Client: The target is a toxin from the Terrabacteria group: MPFGDVVVDPRVSKRHPDVSEHSVHVAWSNVVRFMPREGTDPLRYVAVGYDERGRLLEMVAVLDESDRWHVFHAMKATPKVLHELMLL

The starting nanobody, numbered sequentially along its chain, is: QVQLVESGGGMVQPGGSLRLSCAASGFTISSSWMSWVRRAPGKGPEWVSTIYGGDGDIDYADSVKGRFTISRDNAKNTLYLQMNSLKPEDTALYYCAKYDYGKRSVRSYWGQGTQVTVSS

In silico complex, binder last:
Amino acid sequence: MPFGDVVVDPRVSKRHPDVSEHSVHVAWSNVVRFMPREGTDPLRYVAVGYDERGRLLEMVAVLDESDRWHVFHAMKATPKVLHELMLL
Amino acid sequence: QVQLVESGGGMVQPGGSLRLSCAASGFTISSSWMSWVRRAPGKGPEWVSTIYGGDGDIDYADSVKGRFTISRDNAKNTLYLQMNSLKPEDTALYYCAKYDYGKRSVRSYWGQGTQVTVSS
């Protein structure tokens, strides 16, 4: 699992009301797979992890200059991301 | 029993078109995530496109965006892939896939595939 503090962008729960900040924190602590998206600037990381209800969440984050993970996208994992992470 | 049967593959010249079908049984596509995934010779699976059967939410791989169109007919329980402007690199065995999301698990179901061959 990636080390460091996590900051959850408020847009996550606004766009996906069924995904709370708590769900993201739990899912980040339970990351199954994470990989950089090559070619992005700042470098984006895509991850999947299980939340407190056992749902698999996809998350996208950047590492800020204070070594905190800023998670700006999270939702129930889609087949697109699962295939991207070679989990299917 | 979940079953997926792909059809519509064949041989076509570059620039041609094909329409793939996937007949689903044992579940209702209207409540499922469905994908087309392809496997070229000597390569692992490559995701092509996904649709959610309910609201029709759709996404495509960059390599096919603008050329391929995923769709479904919920009444016929059938998934489609319209492939236009075909290129030799589209040559692959094309699979229809269904996903079941469980607690701490995701299971995928696949058909046997339909071969698409694009060559001069």
């Amino acid at each position: 699992m990636p080390f460091g503090d996590v900051v959850v962008d408020p847009r996550v729960s606004k766009r996906h009301p069924d995904v709370s900040e708590h769900s993201v924190h739990v899912a980040w602590s339970n990351v199954v797979r994470f990989m950089p998206r090559e070619g992005t600037d700042p470098l984006r990381y895509v991850a999947v992890g299980y939340d407190e209800r056992g749902r698999l969440l996809e998350m996208v984050a950047v590492l800020d200059e204070s070594d905190r993970w800023h998670v700006f996208h999270a939702m129930k994992a889609t087949p697109k991301v699962l295939h991207e992470l070679m989990l299917l | 029993q979940v079953q997926l049967v792909e059809s519509g593959g064949g041989m076509v010249q570059p620039g041609g078109s094909l329409r793939l079908s996937c007949a689903a049984s044992g579940f209702t596509i209207s409540s499922s995530w469905m994908s087309w995934v392809r496997r070229a010779p000597g390569k692992g699976p490559e995701w092509v496109s996904t649709i959610y059967g309910g609201d029709g939410d759709i996404d495509y791989a960059d390599s096919v965006k603008g050329r391929f169109t995923i769709s479904r007919d919920n009444a016929k329980n059938t998934l489609y892939l319209q492939m236009n402007s075909l290129k030799p690199e589209d040559t692959a065995l094309y699979y229809c896939a269904k996903y079941d999301y469980g607690k701490r698990s995701v299971r995928s179901y696949w058909g046997q595939g339909t071969q698409v061959t694009v060559s001069s």

Consultant: Every structure, and every gain or loss of affinity discussed here, is computed rather than measured.

Client: Does the first step, Thr50Val/Gly102Ile/Ser108Trp in the binder, favour binding or disfavour it?

Consultant: It is predicted to disfavour it strongly. Originally, binder Thr50 rests on target Pro79, while Gly102 and Ser108 graze target Gly54 and Leu88, respectively. The variant has no reliable placement, so contacts cannot assign the blame. The starting design stays.

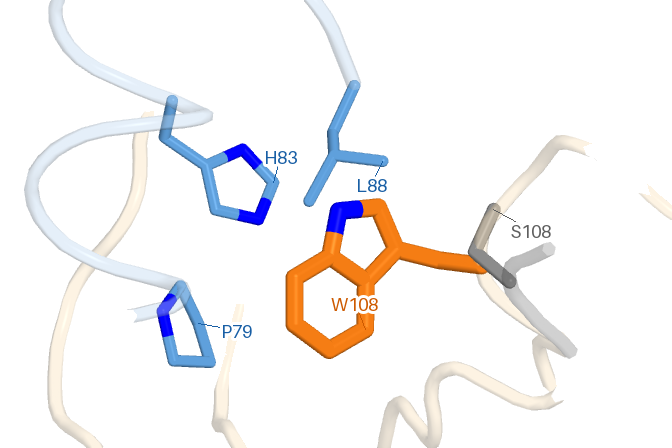
Ser108Trp overlaid on the earlier pose, with the old side chain gray, the new one orange and target Pro79, His83 and Leu88 blue. These views use one predicted model apiece and draw its polar contacts as dashes; a bond that most other predictions lack is treated as absent in the text.

Client: Is Ser105Ile likely to gain or lose affinity?

Consultant: Likely to lose a great deal. Ser105, in the binder's CDR3 loop, only brushes target Tyr50, yet with isoleucine no convincing complex emerges. So slight a contact does not explain the loss.

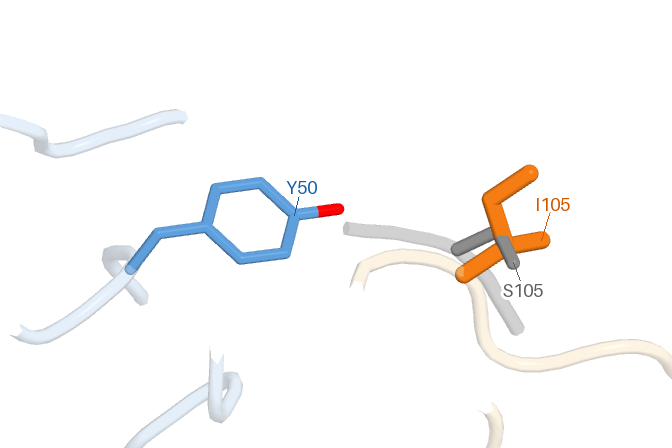
Ser105Ile beside target Tyr50.

Client: How does Arg104Phe affect affinity?

Consultant: Predicted affinity increases, making this the best design so far. In CDR3, arginine lies against target Tyr50 and makes backbone hydrogen bonds with Tyr50 and Gly54. Phenylalanine gives up the bond to Tyr50, keeps the one to Gly54 and rests against both residues. An aromatic ring plausibly suits the surface offered by a tyrosine and a glycine better than a flexible, charged chain does.

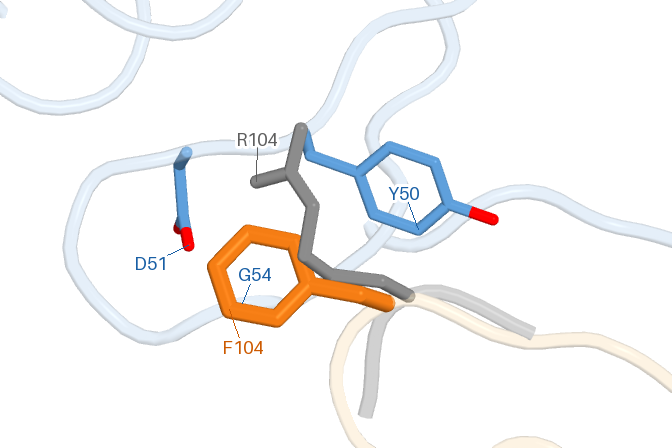
Arg104Phe with target Tyr50, Asp51 and Gly54.

Client: Your verdict on Tyr52Phe/Phe104Tyr?

Consultant: Beneficial in the predictions, and both replacements carry forward. Binder Tyr52, in CDR2, has no consistent target contact, whereas Phe52 meets target Thr78. Tyr104 keeps the contacts of Phe104. The new contact suggests that shedding the hydroxyl at 52 helps that ring settle, but neither replacement is tested alone.

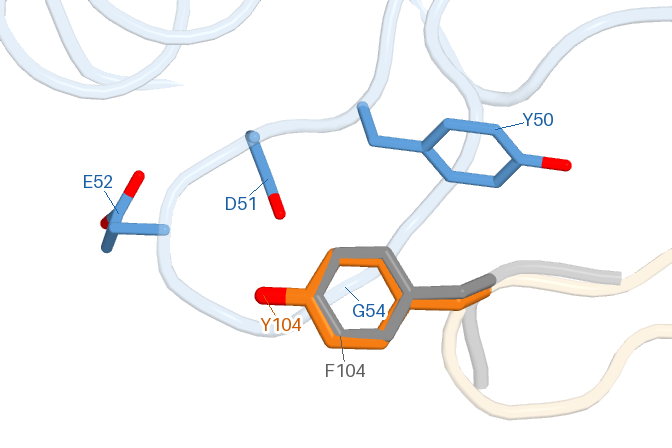
Phe104Tyr with target Tyr50, Asp51, Glu52 and Gly54.

Client: Does Tyr104Phe/Ser105Trp/Val106Phe favour binding or disfavour it?

Consultant: It sharply disfavours modelled binding. In the best design so far, binder Tyr104 covers target Tyr50 and Gly54, Ser105 skims Tyr50, and Val106 sits against target Leu56. The variant cannot be placed with confidence. Two side chains grow considerably, so crowding is a possible cause.

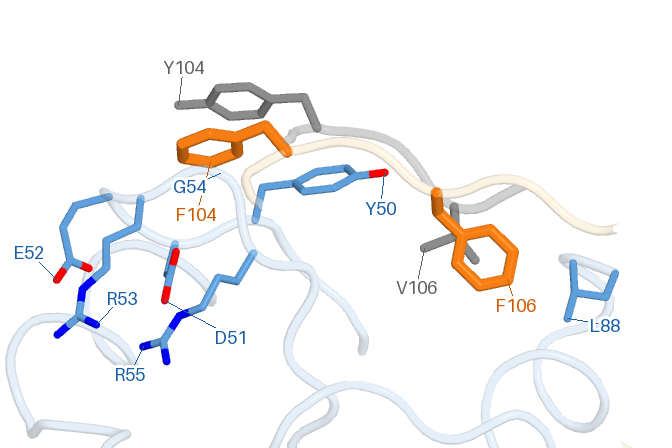
Tyr104Phe/Val106Phe overlaid on the earlier pose, with target residues including Tyr50, Gly54 and Leu88.

Client: Would Tyr104Phe/Ser105Trp/Ser108Ile gain or lose affinity?

Consultant: It is expected to gain, and becomes the best design so far. Phe104 retains the contacts with target Tyr50 and Gly54, Trp105 still only skims Tyr50, and Ile108 grazes target His83 as well as Leu88. Elsewhere, binder Tyr99 gains packing against target Leu82 and His83, so the benefit may be indirect, and no single replacement earns the credit. Two replacements are shared with the previous step, which casts suspicion on Val106Phe there, although position 108 also differs.

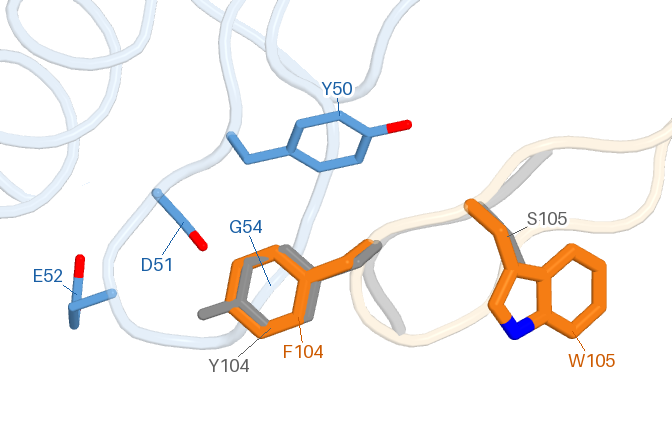
Tyr104Phe/Ser105Trp with target Tyr50, Asp51, Glu52 and Gly54.

Client: Evaluate the effect of Trp33Ala on affinity.

Consultant: Computed affinity falls steeply. This CDR1 tryptophan spans target Lys76, Thr78 and Pro79, while alanine hardly reaches Pro79. Binder Tyr101 also trades target Lys76 for Leu82, and Phe104 gains a backbone hydrogen bond to target Tyr50. Those adjustments apparently cannot replace the broad ring surface.

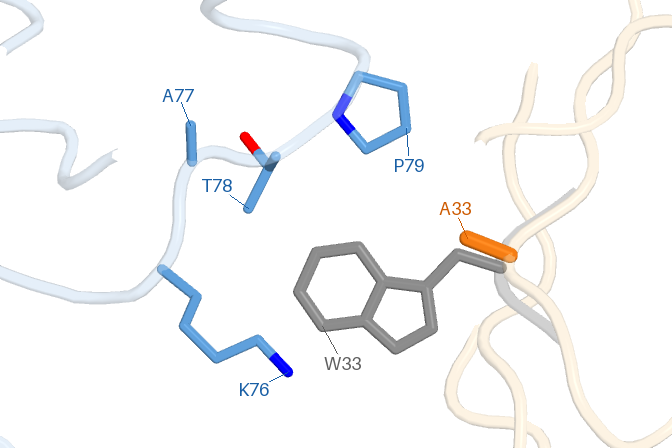
Trp33Ala with target Lys76, Ala77, Thr78 and Pro79.

Client: Verdict on Tyr99Val/Tyr101Phe/Lys103Ile?

Consultant: Predicted to be highly detrimental, with no dependable pose. Binder Tyr99 lies against target Pro79, Leu82 and His83 and hydrogen bonds to His83. Tyr101 contacts target Lys76 and Ala77 and bonds to the Ala77 backbone, while Lys103 only brushes target Arg53 and Gly54. Removing both tyrosine hydroxyls and one ring could explain the loss, but the effects are entangled.

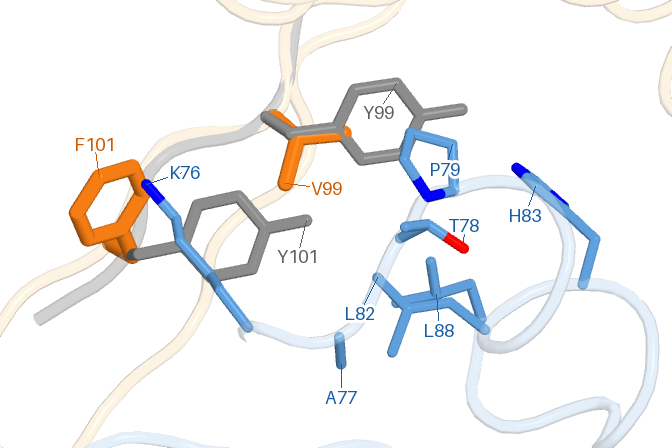
Tyr99Val/Tyr101Phe overlaid on the earlier pose, with target residues including Ala77, Pro79 and His83.

Client: Does Tyr101Lys alone favour binding or disfavour it?

Consultant: It heavily disfavours predicted binding, leaving no trustworthy complex. Lysine lacks the ring that lies along target Lys76 and Ala77 and holds a hydroxyl toward the Ala77 backbone. It would also bring a positive charge near Lys76, which may add repulsion.

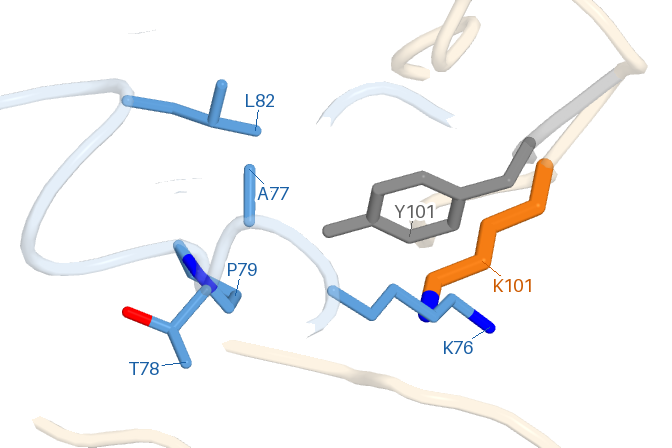
Tyr101Lys overlaid on the earlier pose, with target residues including Lys76, Ala77 and Leu82.

Client: Assess whether Trp33Pro/Thr50Asn/Phe104Tyr is likely to gain or lose affinity.

Consultant: Likely to lose, by a wide margin. Pro33 keeps target Pro79 but gives up Lys76 and Thr78. Asn50 stays on Pro79 and adds a hydrogen bond to the target Lys80 backbone, and Tyr104 preserves the existing contacts. Binder Phe52 even gains target Met75 and Lys76, and Asp59 forms a salt bridge with Lys80. Given the alanine result, losing Trp33 may outweigh all these additions.

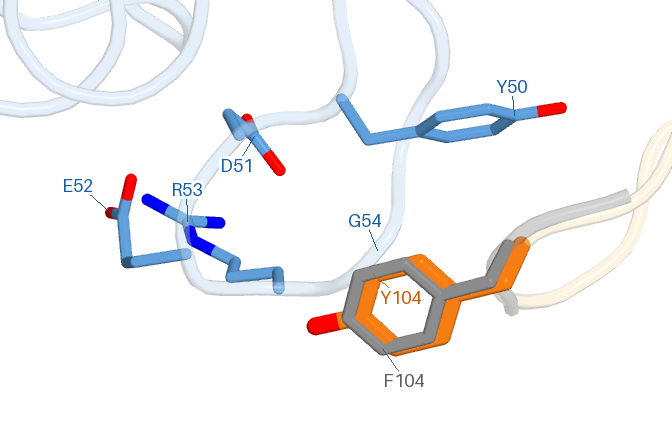
Phe104Tyr with target residues Tyr50 through Gly54.

Client: What does Tyr99Leu/Phe104Gly/Trp105Ser do to affinity?

Consultant: Modelled affinity decreases greatly, and the binder's placement becomes uncertain. The step strips aromatic rings from two patches: Tyr99 from the target helix around His83, and Phe104 and the peripheral Trp105 from beside target Tyr50. Leucine cannot make the His83 hydrogen bond and glycine has no side chain to pack, so either could contribute.

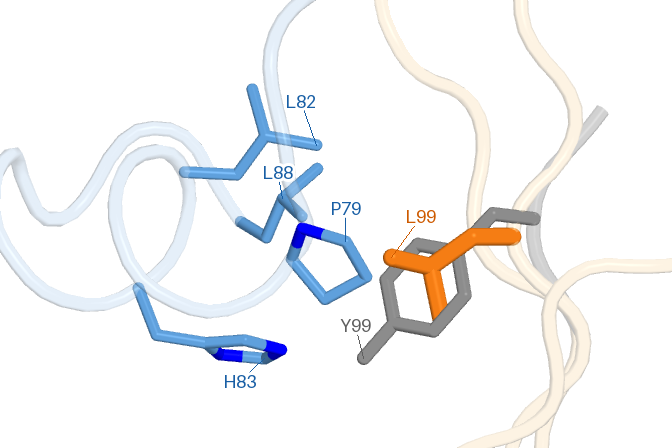
Tyr99Leu overlaid on the earlier pose, with target Pro79, Leu82, His83 and Leu88.

Client: And the verdict on Tyr99Val by itself?

Consultant: Severely detrimental, according to the prediction, with no credible pose. This isolates position 99. Valine is hydrophobic, but it is probably too short to cover target Pro79, Leu82 and His83, and its side chain cannot hydrogen bond to the histidine. Whether reach or bonding matters more remains open.

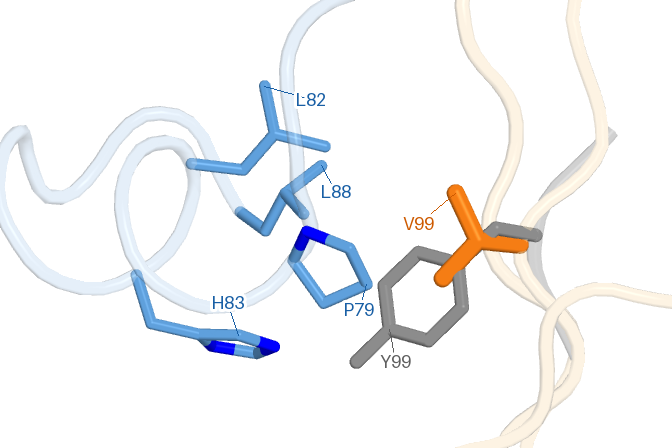
Tyr99Val overlaid on the earlier pose, with target Pro79, Leu82, His83 and Leu88.

Client: Is binding favoured or disfavoured by Trp33Arg/Thr50Tyr/Tyr101His?

Consultant: Strongly disfavoured in the modelling, which finds no settled arrangement. The original binder residues together cover the target from Lys76 to Pro79. Arginine might repel Lys76, tyrosine might crowd Pro79, and histidine might fall short of the Ala77 backbone, but these are inferences from the old contacts.

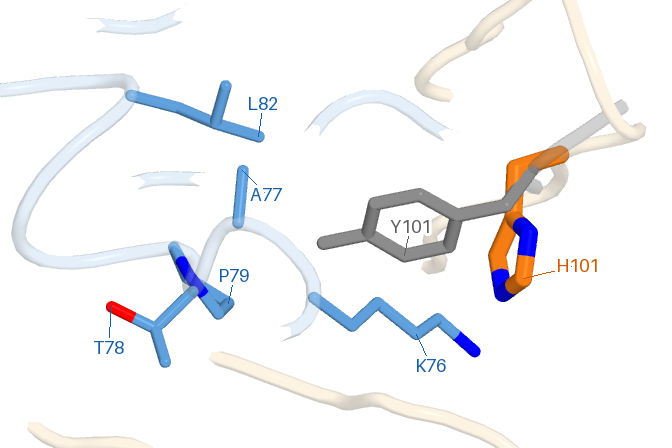
Tyr101His overlaid on the earlier pose, with target residues including Lys76, Ala77 and Pro79.

Client: Should I expect Trp105Asp/Val106Thr/Ile108Glu to gain or lose affinity?

Consultant: Expect a large loss. Binder Val106 leans on target Leu56, while Trp105 grazes target Tyr50 and Ile108 grazes His83 and Leu88. The variant has no reliable pose. Putting two negative charges and a hydroxyl beside this largely nonpolar surface plausibly costs hydration without supplying good partners.

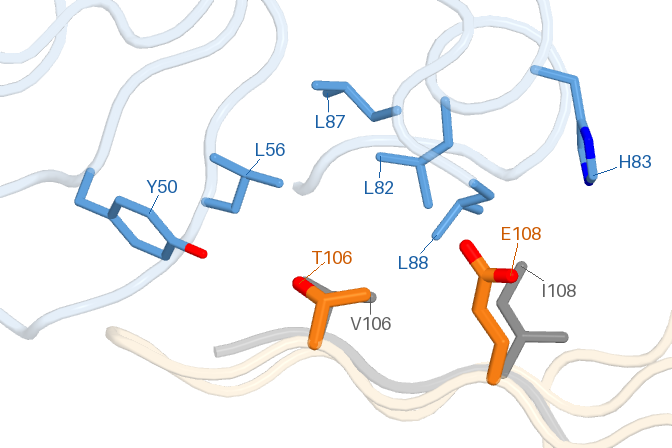
Val106Thr/Ile108Glu overlaid on the earlier pose, with target residues including Leu56, His83 and Leu88.

Client: Evaluate the effect of Phe104Gln.

Consultant: Predicted affinity decreases, though less drastically than in the previous step. Glutamine still lies against target Tyr50 and Gly54, keeps the backbone bond with Gly54 and adds one to Tyr50. The contacts alone do not explain the drop. Arginine also makes that extra bond and also trails phenylalanine, which suggests that a rigid aromatic face is worth more here.

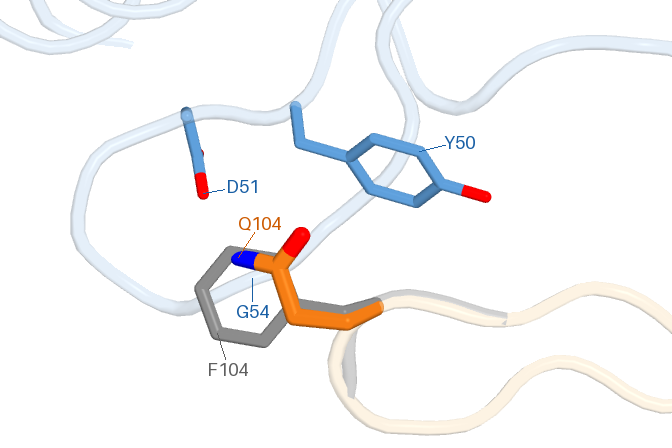
Phe104Gln with target Tyr50, Asp51 and Gly54.

Client: Verdict on Trp33Tyr/Tyr101Phe/Lys103Pro?

Consultant: Very detrimental, as computed, and no clear complex forms. Binder positions 33 and 101 stay aromatic, but Tyr33 offers less surface to target Lys76, Thr78 and Pro79, and Phe101 lacks the hydroxyl for the Ala77 backbone. Lys103 makes little contact, yet proline there could reshape CDR3. Any of these might matter.

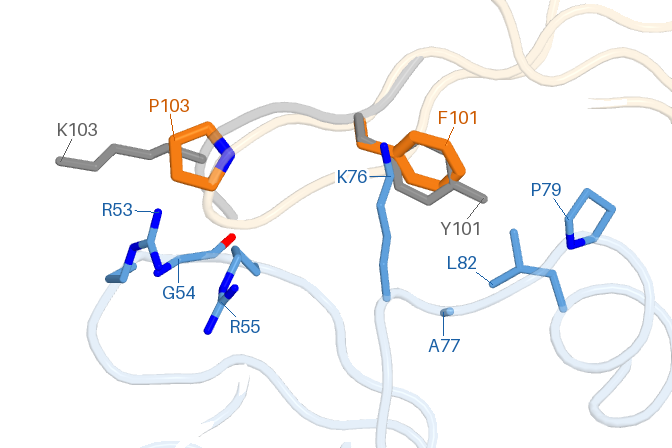
Tyr101Phe/Lys103Pro overlaid on the earlier pose, with target residues including Arg53, Gly54, Lys76 and Ala77.

Client: Does Thr50Val alone favour binding or disfavour it?

Consultant: It markedly disfavours predicted binding, despite the similar shape. Valine touches target Pro79 as threonine does, but binder Trp33 loses target Lys76 and Phe52 loses Thr78. Binder Asp59 gains a salt bridge with target Lys80 and Tyr101 reaches Leu82, without compensating. The threonine hydroxyl may help position its neighbours, though no direct contact shows this. The same replacement may have contributed to the loss in the first step.

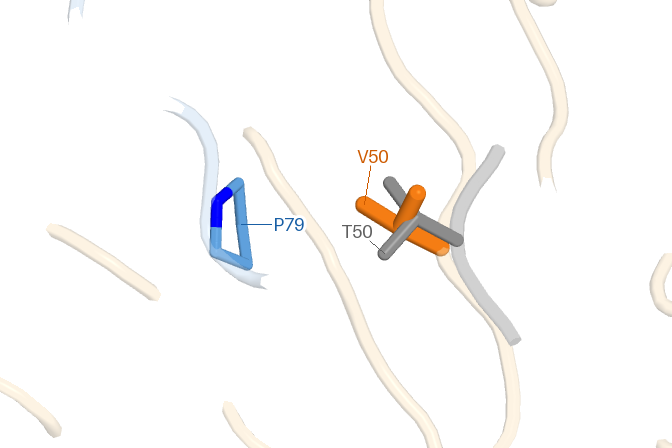
Thr50Val beside target Pro79.

Client: Is Tyr101Phe/Lys103Thr/Ile108Leu likely to gain or lose affinity?

Consultant: Likely to lose heavily, with no dependable placement. Binder Lys103 only skims target Arg53 and Gly54, as Ile108 does His83 and Leu88. That makes the missing hydrogen bond from Tyr101 to target Ala77 the leading suspect. Every variant containing Tyr101Phe fares badly, although it never appears alone.

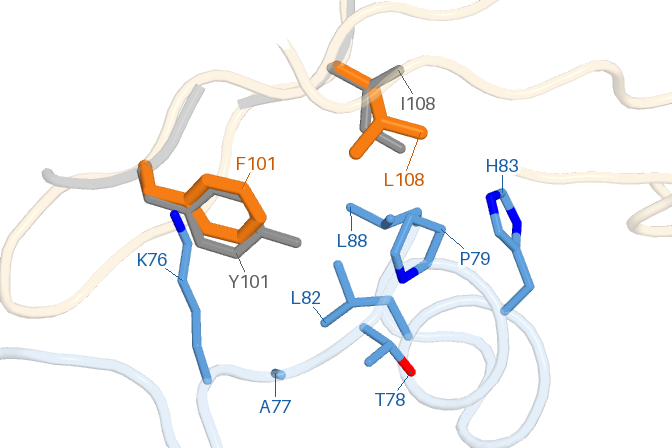
Tyr101Phe/Ile108Leu overlaid on the earlier pose, with target residues including Ala77, His83 and Leu88.

Client: Which design comes out best overall?

Consultant: The one from the sixth step, carrying Tyr52Phe/Arg104Phe/Ser105Trp/Ser108Ile relative to the start. It is predicted to bind far better than the starting design, with moderate confidence in the modelled interface. Its sequence is: QVQLVESGGGMVQPGGSLRLSCAASGFTISSSWMSWVRRAPGKGPEWVSTIFGGDGDIDYADSVKGRFTISRDNAKNTLYLQMNSLKPEDTALYYCAKYDYGKFWVRIYWGQGTQVTVSS

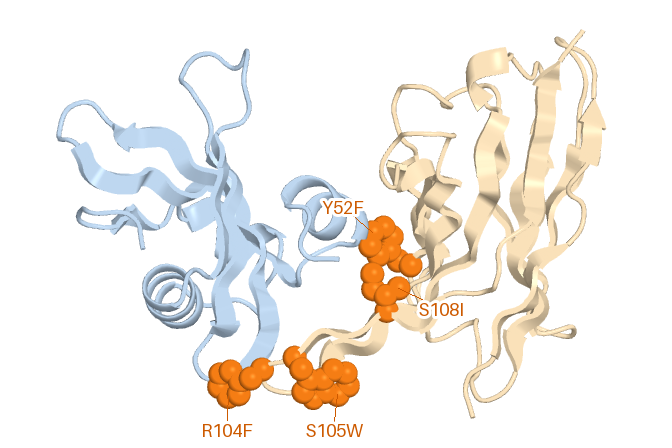
The whole final complex, with the target pale blue, the binder pale orange and side chains that differ from the start as orange spheres.

Client: What does this target want from a binder?

Consultant: The predictions favour aromatic coverage of two patches. The first is the target stretch from Lys76 to His83. There the binder does best with a broad tryptophan at 33, a tyrosine at 99 that packs and bonds with His83, and a tyrosine at 101 that reaches the Ala77 backbone. A small, polar threonine suits binder position 50, beside Pro79. A single replacement at each of these positions is very costly. Binder Phe52 adds contact with Thr78, and framework Trp47 and Trp110 both meet His83, although neither tryptophan is varied.

The second patch is target Tyr50, Gly54 and Leu56. The predictions favour phenylalanine or tyrosine at binder 104, with its backbone bonded to Gly54, and probably a compact, nonpolar valine at 106. Trp105 and Ile108 are accommodated at the edge, but their separate value is unknown.

They argue against shrinking the central aromatics, removing the hydroxyl at binder 50 or 101, and placing isoleucine at 105. Less directly, they discourage bulk at 106 and acidic residues at 105 and 108. Nor do they reward an added hydrogen bond or salt bridge when it comes at the expense of aromatic packing.